# Side-chain swaps in a nanobody against an SgcJ/EcaC family oxidoreductase

The target is a bacterial protein annotated as an SgcJ/EcaC family oxidoreductase. The site in question combines a loop-rich stretch with nearby helices and strands, and the binder is a 120-residue nanobody (VHH).

Target sequence: MTQDAPAREEDVRRIKEMFTELEAAATAHDAVALNGRFTADVTFTVADGRRFDGWEQIHAHHEERLEHHAEGFRTWFEIDAMAFPTPDVAVVSARQLWSAPHGEGVNTGTWVLTRKNGAWWFCAVQNTGVTAGQVY

Starting nanobody: QVQLQESGGGLVQAGGSLRLSCAASGRTESILYMAWFRQTPGKEREFVAAILFENEITLYADSVKGRLTISRGNAKNTVSLQMNVLKPDDTAVYYCAAYLTLSTSGKYYWGQGTQVTVSS

Co-folded model of the target and the binder:
């Protein structure tokens, strides 16, 4: 299905906004809000390689992690690329940056979204923690 | 801006039931989820239950699972908390909350609270 430029621009704008919503939820230390736009059957691989299947599993993980992110923790996203393999699927290459009183870092990730009934949802996430000197 | 109005609090004997209701008005289109919290004097507000508006996933604090049920109400932008098998430990001020996703940050909006008193 062919989609004209204005419709694609609106999808890009909405998906960028969804990443801003993730930042806001993390700042609020609110795991429910953080996962609010995930599908019920989302798959989520976190930066250390653990994989969580389904909304309940990743919510429990995020709740625990946000409890450990004490005062002064910040996180934000930089979107490096966004592709639409089909009109209803988006693949986003994003870096999640974080800073805390004791350090800072970055996770490189692929975020997959699907459109259902006119709304975009995160359906799969693969994060990788970036460490100096590691080679595959 | 969102305003929240709770109702349904009161005095009830242990083992009894109450149903709390909360209606949201104002700019409600940005509500991601609504929740109930409770607070006893000298303690911080404690999470009780939440329901996400788009997919209706529900979450409960361990202390209330199986006794309290959150659901969407019949009226638009209304949530209810059905409270069964009430215990004196459930005595608290119950607050309705809404979490909104706004362009600059997420925001919580709170109701005025409604007292629930469970006598033994």
């Amino acid at each position: 299905m062919t989609q004209d430029a204005p419709a694609r621009e609106e999808d890009v704008r909405r998906i960028k906004e969804m990443f801003t919503e993730l930042e806001a939820a993390a700042t609020a230390h609110d795991a429910v809000a953080l996962n609010g736009r995930f599908t019920a059957d989302v798959t989520f691989t976190v930066a250390d390689g653990r994989r969580f299947d389904g909304w309940e599993q990743i919510h429990a993980h995020h709740e625990e992690r946000l409890e450990h992110h004490a005062e002064g923790f910040r996180t934000w996203f930089e979107i490096d690329a966004m592709a639409f393999p089909t009109p209803d699927v988006a693949v986003v290459s994003a870096r999640q940056l974080w800073s805390a009183p004791h350090g800072e870092g970055v996770n490189t990730g692929t975020w997959v979204l699907t459109r259902k009934n006119g709304a975009w949802w995160f359906c799969a996430v693969q994060n990788t923690g970036v460490t100096a000197g590691q080679v595959y | 801006q969102v305003q929240l109005q709770e109702s349904g609090g009161g005095l009830v004997q242990a083992g009894g039931s109450l149903r709390l209701s909360c209606a949201a008005s104002g700019r409600t289109e940005s509500i991601l989820y609504m929740a109930w919290f409770r607070q006893t004097p000298g303690k911080e507000r404690e999470f009780v239950a939440a329901i996400l508006f788009e997919n209706e996933i529900t979450l409960y604090a361990d202390s209330v699972k199986g006794r309290l049920t959150i659901s969407r109400g019949n009226a638009k932008n209304t949530v209810s908390l059905q409270m069964n098998v009430l215990k004196p430990d459930d005595t608290a001020v119950y607050y309705c909350a809404a979490y909104l996703t706004l362009s600059t940050s997420g925001k919580y909006y709170w109701g005025q609270g409604t007292q629930v008193t469970v006598s033994s």

Numbering runs sequentially along each chain and follows no antibody scheme. All structures and outcomes here were computed, and none was measured. Each variant was built on, and compared with, the best design up to that point, called the parent sequence.

## S105→G

The starting nanobody could not be placed reliably on the target, so its CDR3 residue S105 had no assignable contacts. Following S105→G, the target was predicted to be bound less well than by the parent sequence. The pose stayed uncertain. Glycine may have loosened the loop, but no contacts were available to support that.

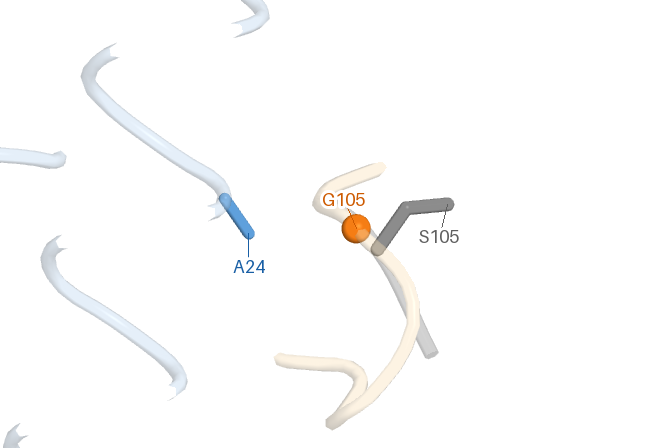
Binder swap S105→G near target A24, with the old side chain in gray, the new one in orange and target residues in blue. Each close-up shows one of several predicted models, with close polar atoms joined by dashes; only those that persist from model to model count as bonds in the text.

## Y108→E

Binder Y108, also in CDR3, likewise had no known partner. This aromatic-to-acid swap weakened predicted binding. The variant did not dock convincingly, so the loss of the ring could not be separated from the added charge.

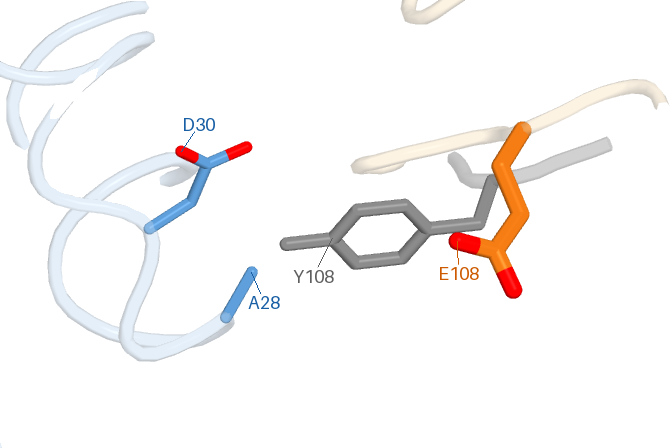
Binder swap Y108→E with target A28 and D30.

## L102→R

Binder L102 was a hydrophobic CDR3 residue with undetermined contacts. Against the target, the L102→R form performed worse in the model than the parent sequence. The positive charge brought no dependable pose, leaving the drop unexplained.

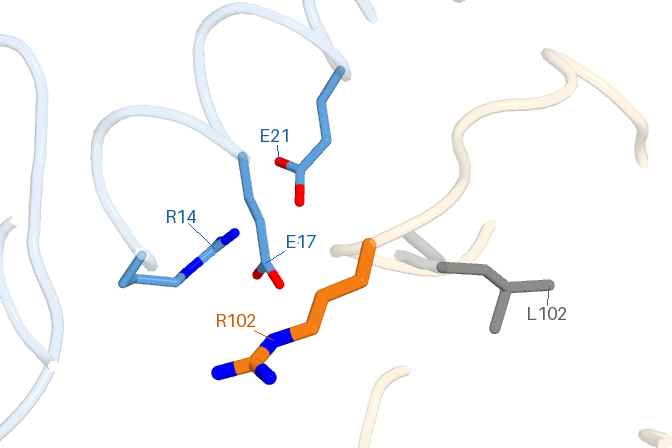
Binder swap L102→R with target R14, E17 and E21, the old binder laid onto the new pose.

## L32→Y

The contacts of binder L32, in CDR1, were also unresolved. The thing to know about L32→Y is that it weakened the computed interaction. Tyrosine is bulkier and more polar, but the placement was too doubtful to blame either property.

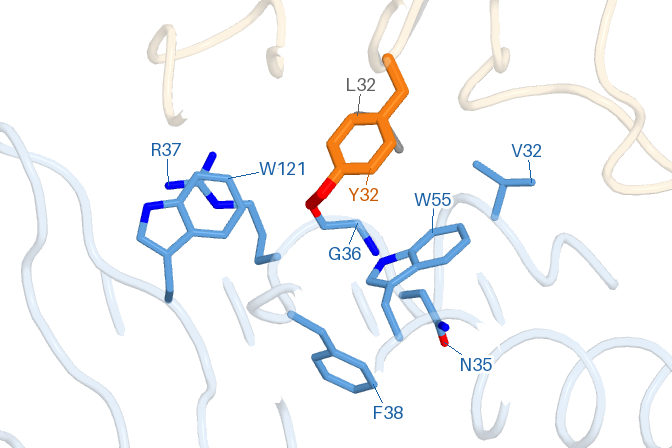
Binder swap L32→Y with target V32, N35, G36, R37, F38, W55 and W121, the old binder laid onto the new pose.

## T101→R

This swap replaced a small, polar CDR3 residue, as yet without defined partners, with a long, charged one. With T101→R, the binder was expected to bind less tightly. Again no trustworthy interface emerged to show why.

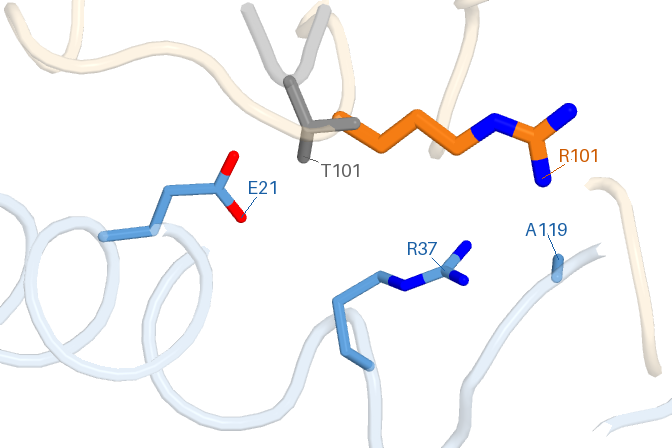
Binder swap T101→R with target E21, R37 and A119, the old binder laid onto the new pose.

## L32→I

Here binder L32, still unplaced, kept its size and hydrophobicity while its branch point moved toward the backbone. The L32→I variant was predicted to bind less avidly than the parent sequence. Its pose was uncertain too, so a preference for leucine's shape was only a guess. The starting sequence remained the parent.

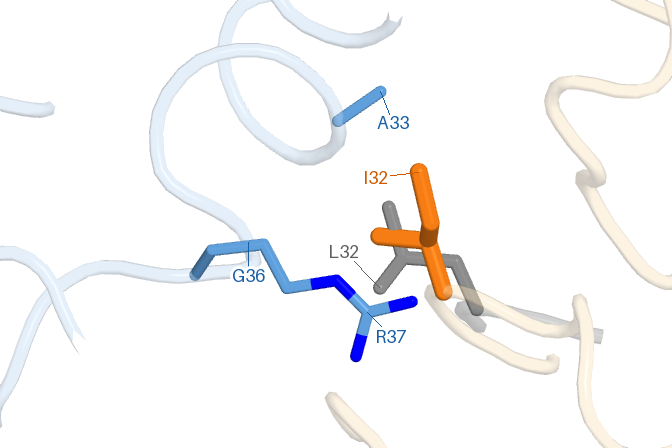
Binder swap L32→I with target A33, G36 and R37.

## G106→A

Binder G106 in CDR3 had no side chain and no established contacts. Following G106→A, the target was predicted to be bound better, and this variant became the parent sequence.

The nanobody now had a credible pose, in which A106 only grazed target A24 and A28. Such light contact seemed too little to explain the gain. Alanine allows fewer backbone conformations than glycine, so it may have steadied CDR3.

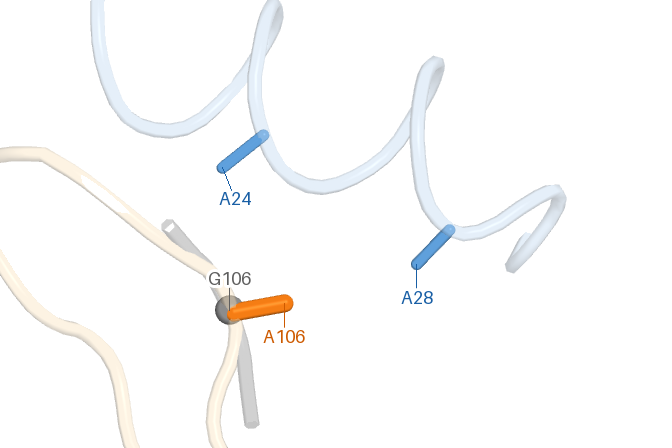
Binder swap G106→A with target A24 and A28.

## T101→D/S103→G

In the new parent, binder T101 rested against target E21, while binder S103 brushed target E17 and T20. This pair of CDR3 swaps greatly weakened predicted binding and was dropped.

The reliable pose disappeared. Aspartate beside target E21 could have been repelled, and glycine could have made the loop floppier. Neither swap was tested alone, so the blame could not be divided.

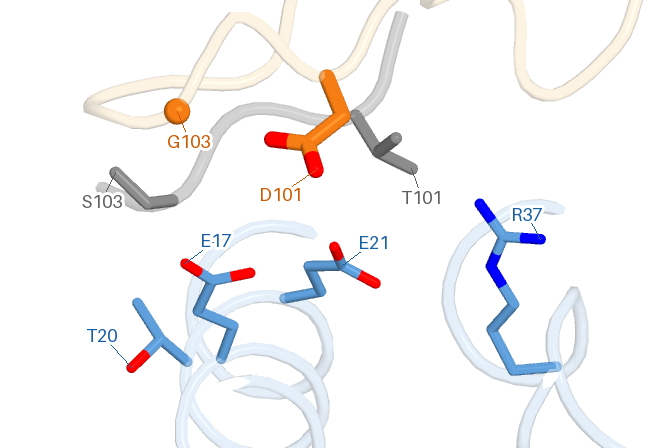
Binder swaps T101→D/S103→G with target E17, T20, E21 and R37, the variant laid onto the earlier design's pose.

## L52→Y/N55→Q

In CDR2, binder L52 packed against target V32, G36 and W55, and binder N55 made only glancing contact with target F38 and W121. Against the target, the L52→Y/N55→Q form performed far better in the model, and it became the parent sequence.

Binder Y52 kept leucine's packing partners and added a hydrogen bond to the backbone of target V32. Binder Q55 hydrogen-bonded to the backbone of target G36 and F38 and lay against A40. Loops often leave backbone groups exposed, and these longer side chains apparently reached them.

The pose also shifted. Binder Y33 traded its packing and hydrogen bond with target D30 for a hydrogen bond to the backbone of target A33. Binder framework residue F47 came onto target V32, and binder L32 left target A33. The gain therefore belonged to both swaps and the rearrangement together.

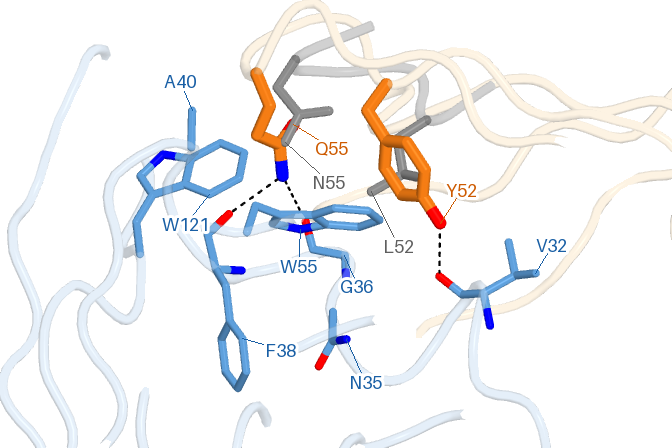
Binder swaps L52→Y/N55→Q with target V32, N35, G36, F38, A40, W55 and W121.

## E54→G

Binder E54 in CDR2 formed a salt bridge with target K116 and packed against target W121. The thing to know about E54→G is that it sharply weakened the computed interaction. The variant could no longer be placed with confidence and was discarded. Glycine removed charge and packing at once while freeing the backbone, and any of these could have mattered.

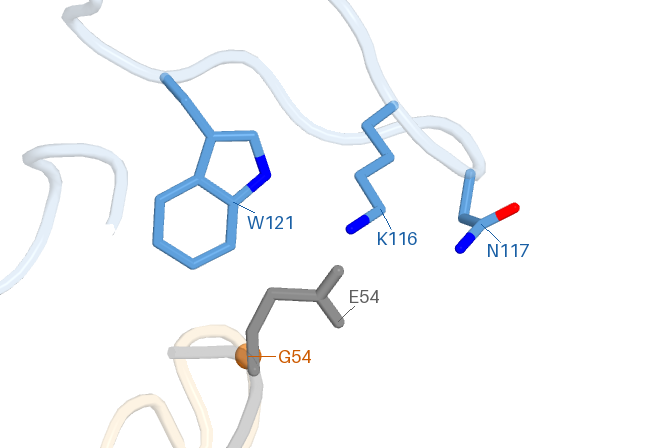
Binder swap E54→G with target K116, N117 and W121.

## L59→Q

Binder L59 in CDR2 leaned on target H59. With L59→Q, the binder was expected to bind much less tightly, so leucine stayed. The pose became unreliable. A histidine ring offers a flat packing surface, which a nonpolar side chain probably covered better than a flexible amide that is costly to take out of water.

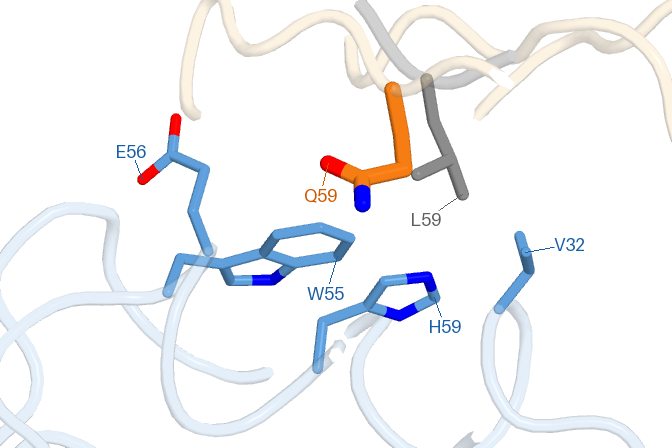
Binder swap L59→Q with target V32, W55, E56 and H59.

## L32→F/Y108→T

Binder L32 now sat against target G36, R37 and W121, and binder Y108 both packed on and hydrogen-bonded to target D30. The L32→F/Y108→T variant was predicted to bind far less avidly than the parent sequence and was not kept.

Binder F32 retained target R37 and W121 but lost G36. Binder T108 scarcely reached target D30 and made no hydrogen bond. Threonine was presumably too short to stand in for tyrosine, although the phenylalanine may have contributed to the loss.

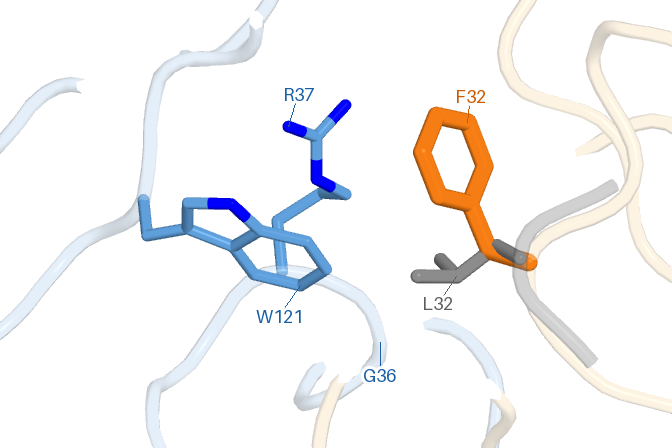
Binder swap L32→F with target G36, R37 and W121.

## Y108→W

This time binder Y108, with its packing and hydrogen bond at target D30, was exchanged for a larger aromatic. Following Y108→W, the target was predicted to be bound far worse, and tyrosine was retained.

No convincing pose survived. Tryptophan can donate a hydrogen bond, but from a different place on a wider ring. Together with the glutamate and threonine variants, this suggested that the position needed tyrosine's particular combination of ring and terminal hydroxyl.

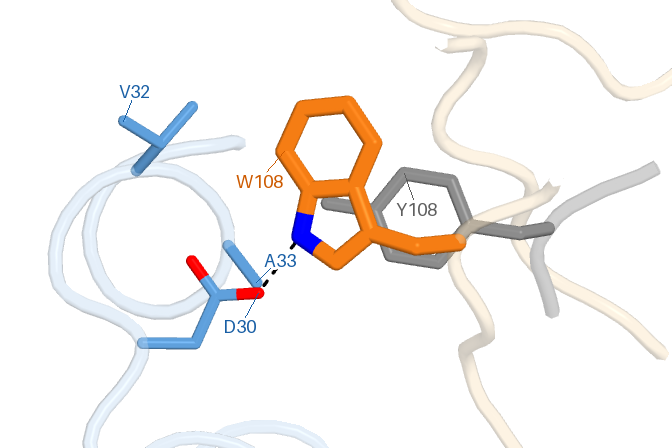
Binder swap Y108→W with target D30, V32 and A33.

## E54→D

Binder E54, which paired with target K116 and lay on target W121, was shortened by one methylene. This CDR2 swap left predicted binding about as it was, and the parent sequence kept glutamate.

Binder D54 still packed against target W121 but lost the salt bridge, which was thus apparently dispensable. The collapse with glycine more likely reflected lost packing, a looser backbone or the absence of any negative charge nearby.

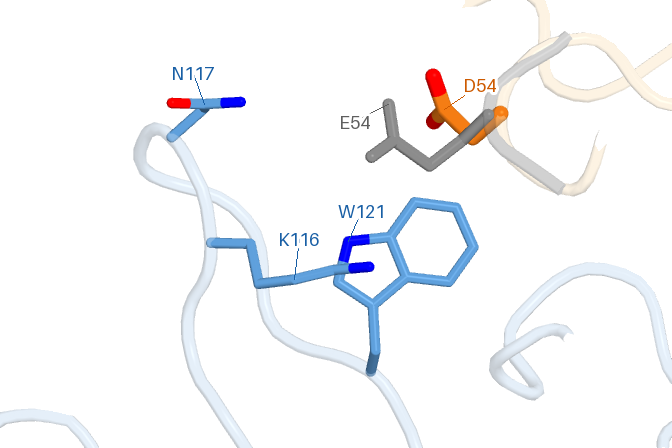
Binder swap E54→D with target K116, N117 and W121.

## Y33→R

Binder Y33 in CDR1 covered target V32 and A33 and hydrogen-bonded to the backbone of the latter. Against the target, the Y33→R form performed far worse in the model and was rejected. It had no dependable pose. Arginine's charged tip was probably a poor match for these small, nonpolar side chains.

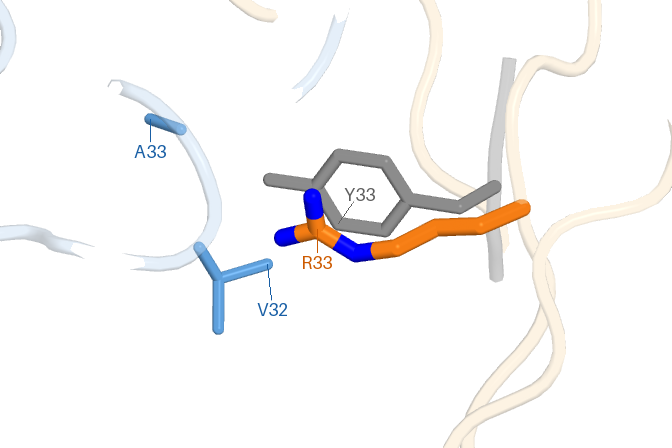
Binder swap Y33→R with target V32 and A33.

## Y33→F

Here binder Y33 gave up only its hydroxyl, the group bonding to the backbone of target A33, and kept the ring that lay over target V32 and A33. The thing to know about Y33→F is that it strengthened the computed interaction. It became the parent sequence.

Binder F33 preserved the packing without the hydrogen bond. That bond may not have repaid the cost of stripping water from the hydroxyl. Like the arginine result, this pointed to a preference for nonpolar contact here.

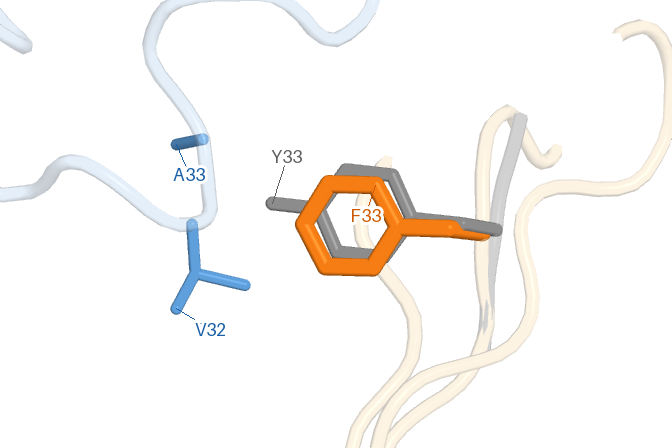
Binder swap Y33→F with target V32 and A33.

## Y52→F

Binder Y52 hydrogen-bonded to the backbone of target V32 and packed against target G36 and W55. With Y52→F, the binder was expected to bind less tightly, so tyrosine stayed.

Binder F52 packed on target V32, G36 and W55 but could not make the hydrogen bond. Added packing of binder L32 on target G36, and of binder Q55 on target W121, did not compensate. This hydroxyl seemed to earn its place, unlike the one at binder position 33, so each hydrogen bond had to be judged in its own surroundings.

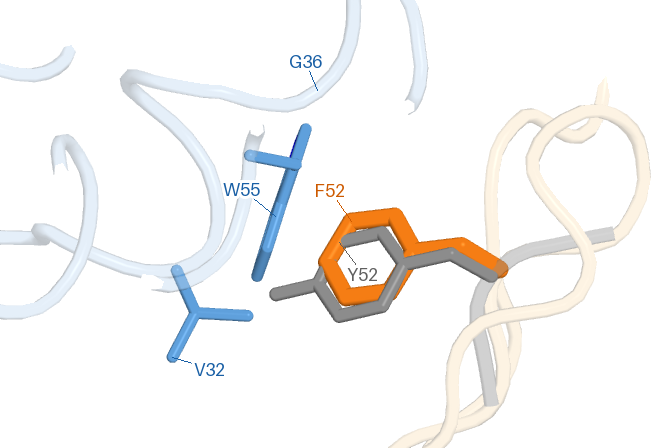
Binder swap Y52→F with target V32, G36 and W55.

## What this target wants from a binder

The best design carried Y33→F/L52→Y/N55→Q/G106→A. It had a confidently modelled interface and was predicted to bind far better than the start.

Best sequence: QVQLQESGGGLVQAGGSLRLSCAASGRTESILFMAWFRQTPGKEREFVAAIYFEQEITLYADSVKGRLTISRGNAKNTVSLQMNVLKPDDTAVYYCAAYLTLSTSAKYYWGQGTQVTVSS

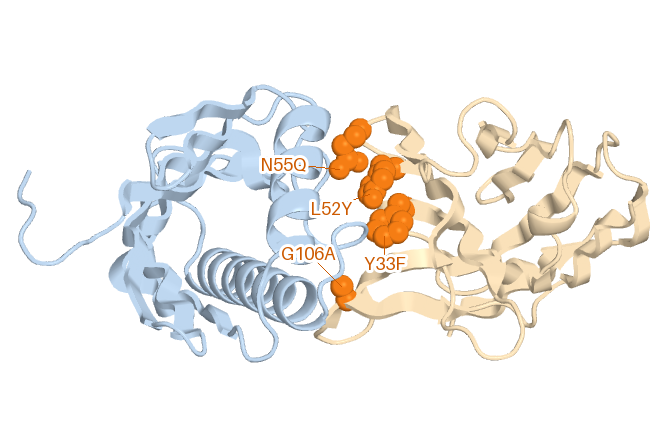
The whole final complex, with the target in pale blue, the binder in pale orange and side chains that differ from the start as orange spheres.

The predictions favored nonpolar cover for target V32 and A33, supplied by binder F33, F47 and Y99. Around it, binder L32 packed on target R37 and W121, binder I57 on target W55 and E56, and binder L59 on target H59. Binder F47, I57 and Y99 were never varied, so their importance was inferred from contacts alone.

They also favored polar groups with the right reach: binder Y52 to the backbone of target V32, binder Q55 to the backbone of target G36 and F38, and binder Y108 to target D30. Either acid served at binder position 54, against target W121. In CDR3, small residues suited the region around target E21. Binder T101 hydrogen-bonded to it and to target R37, while binder A106 packed on it and bonded to it through its own backbone.

The predictions argued against arginine at binder position 33, glutamine at 59, and the tested replacements for binder L32, Y52 and Y108. Every variant that introduced a glycine also fared worse, while replacing one with alanine helped, which suggests keeping these loops from becoming more flexible.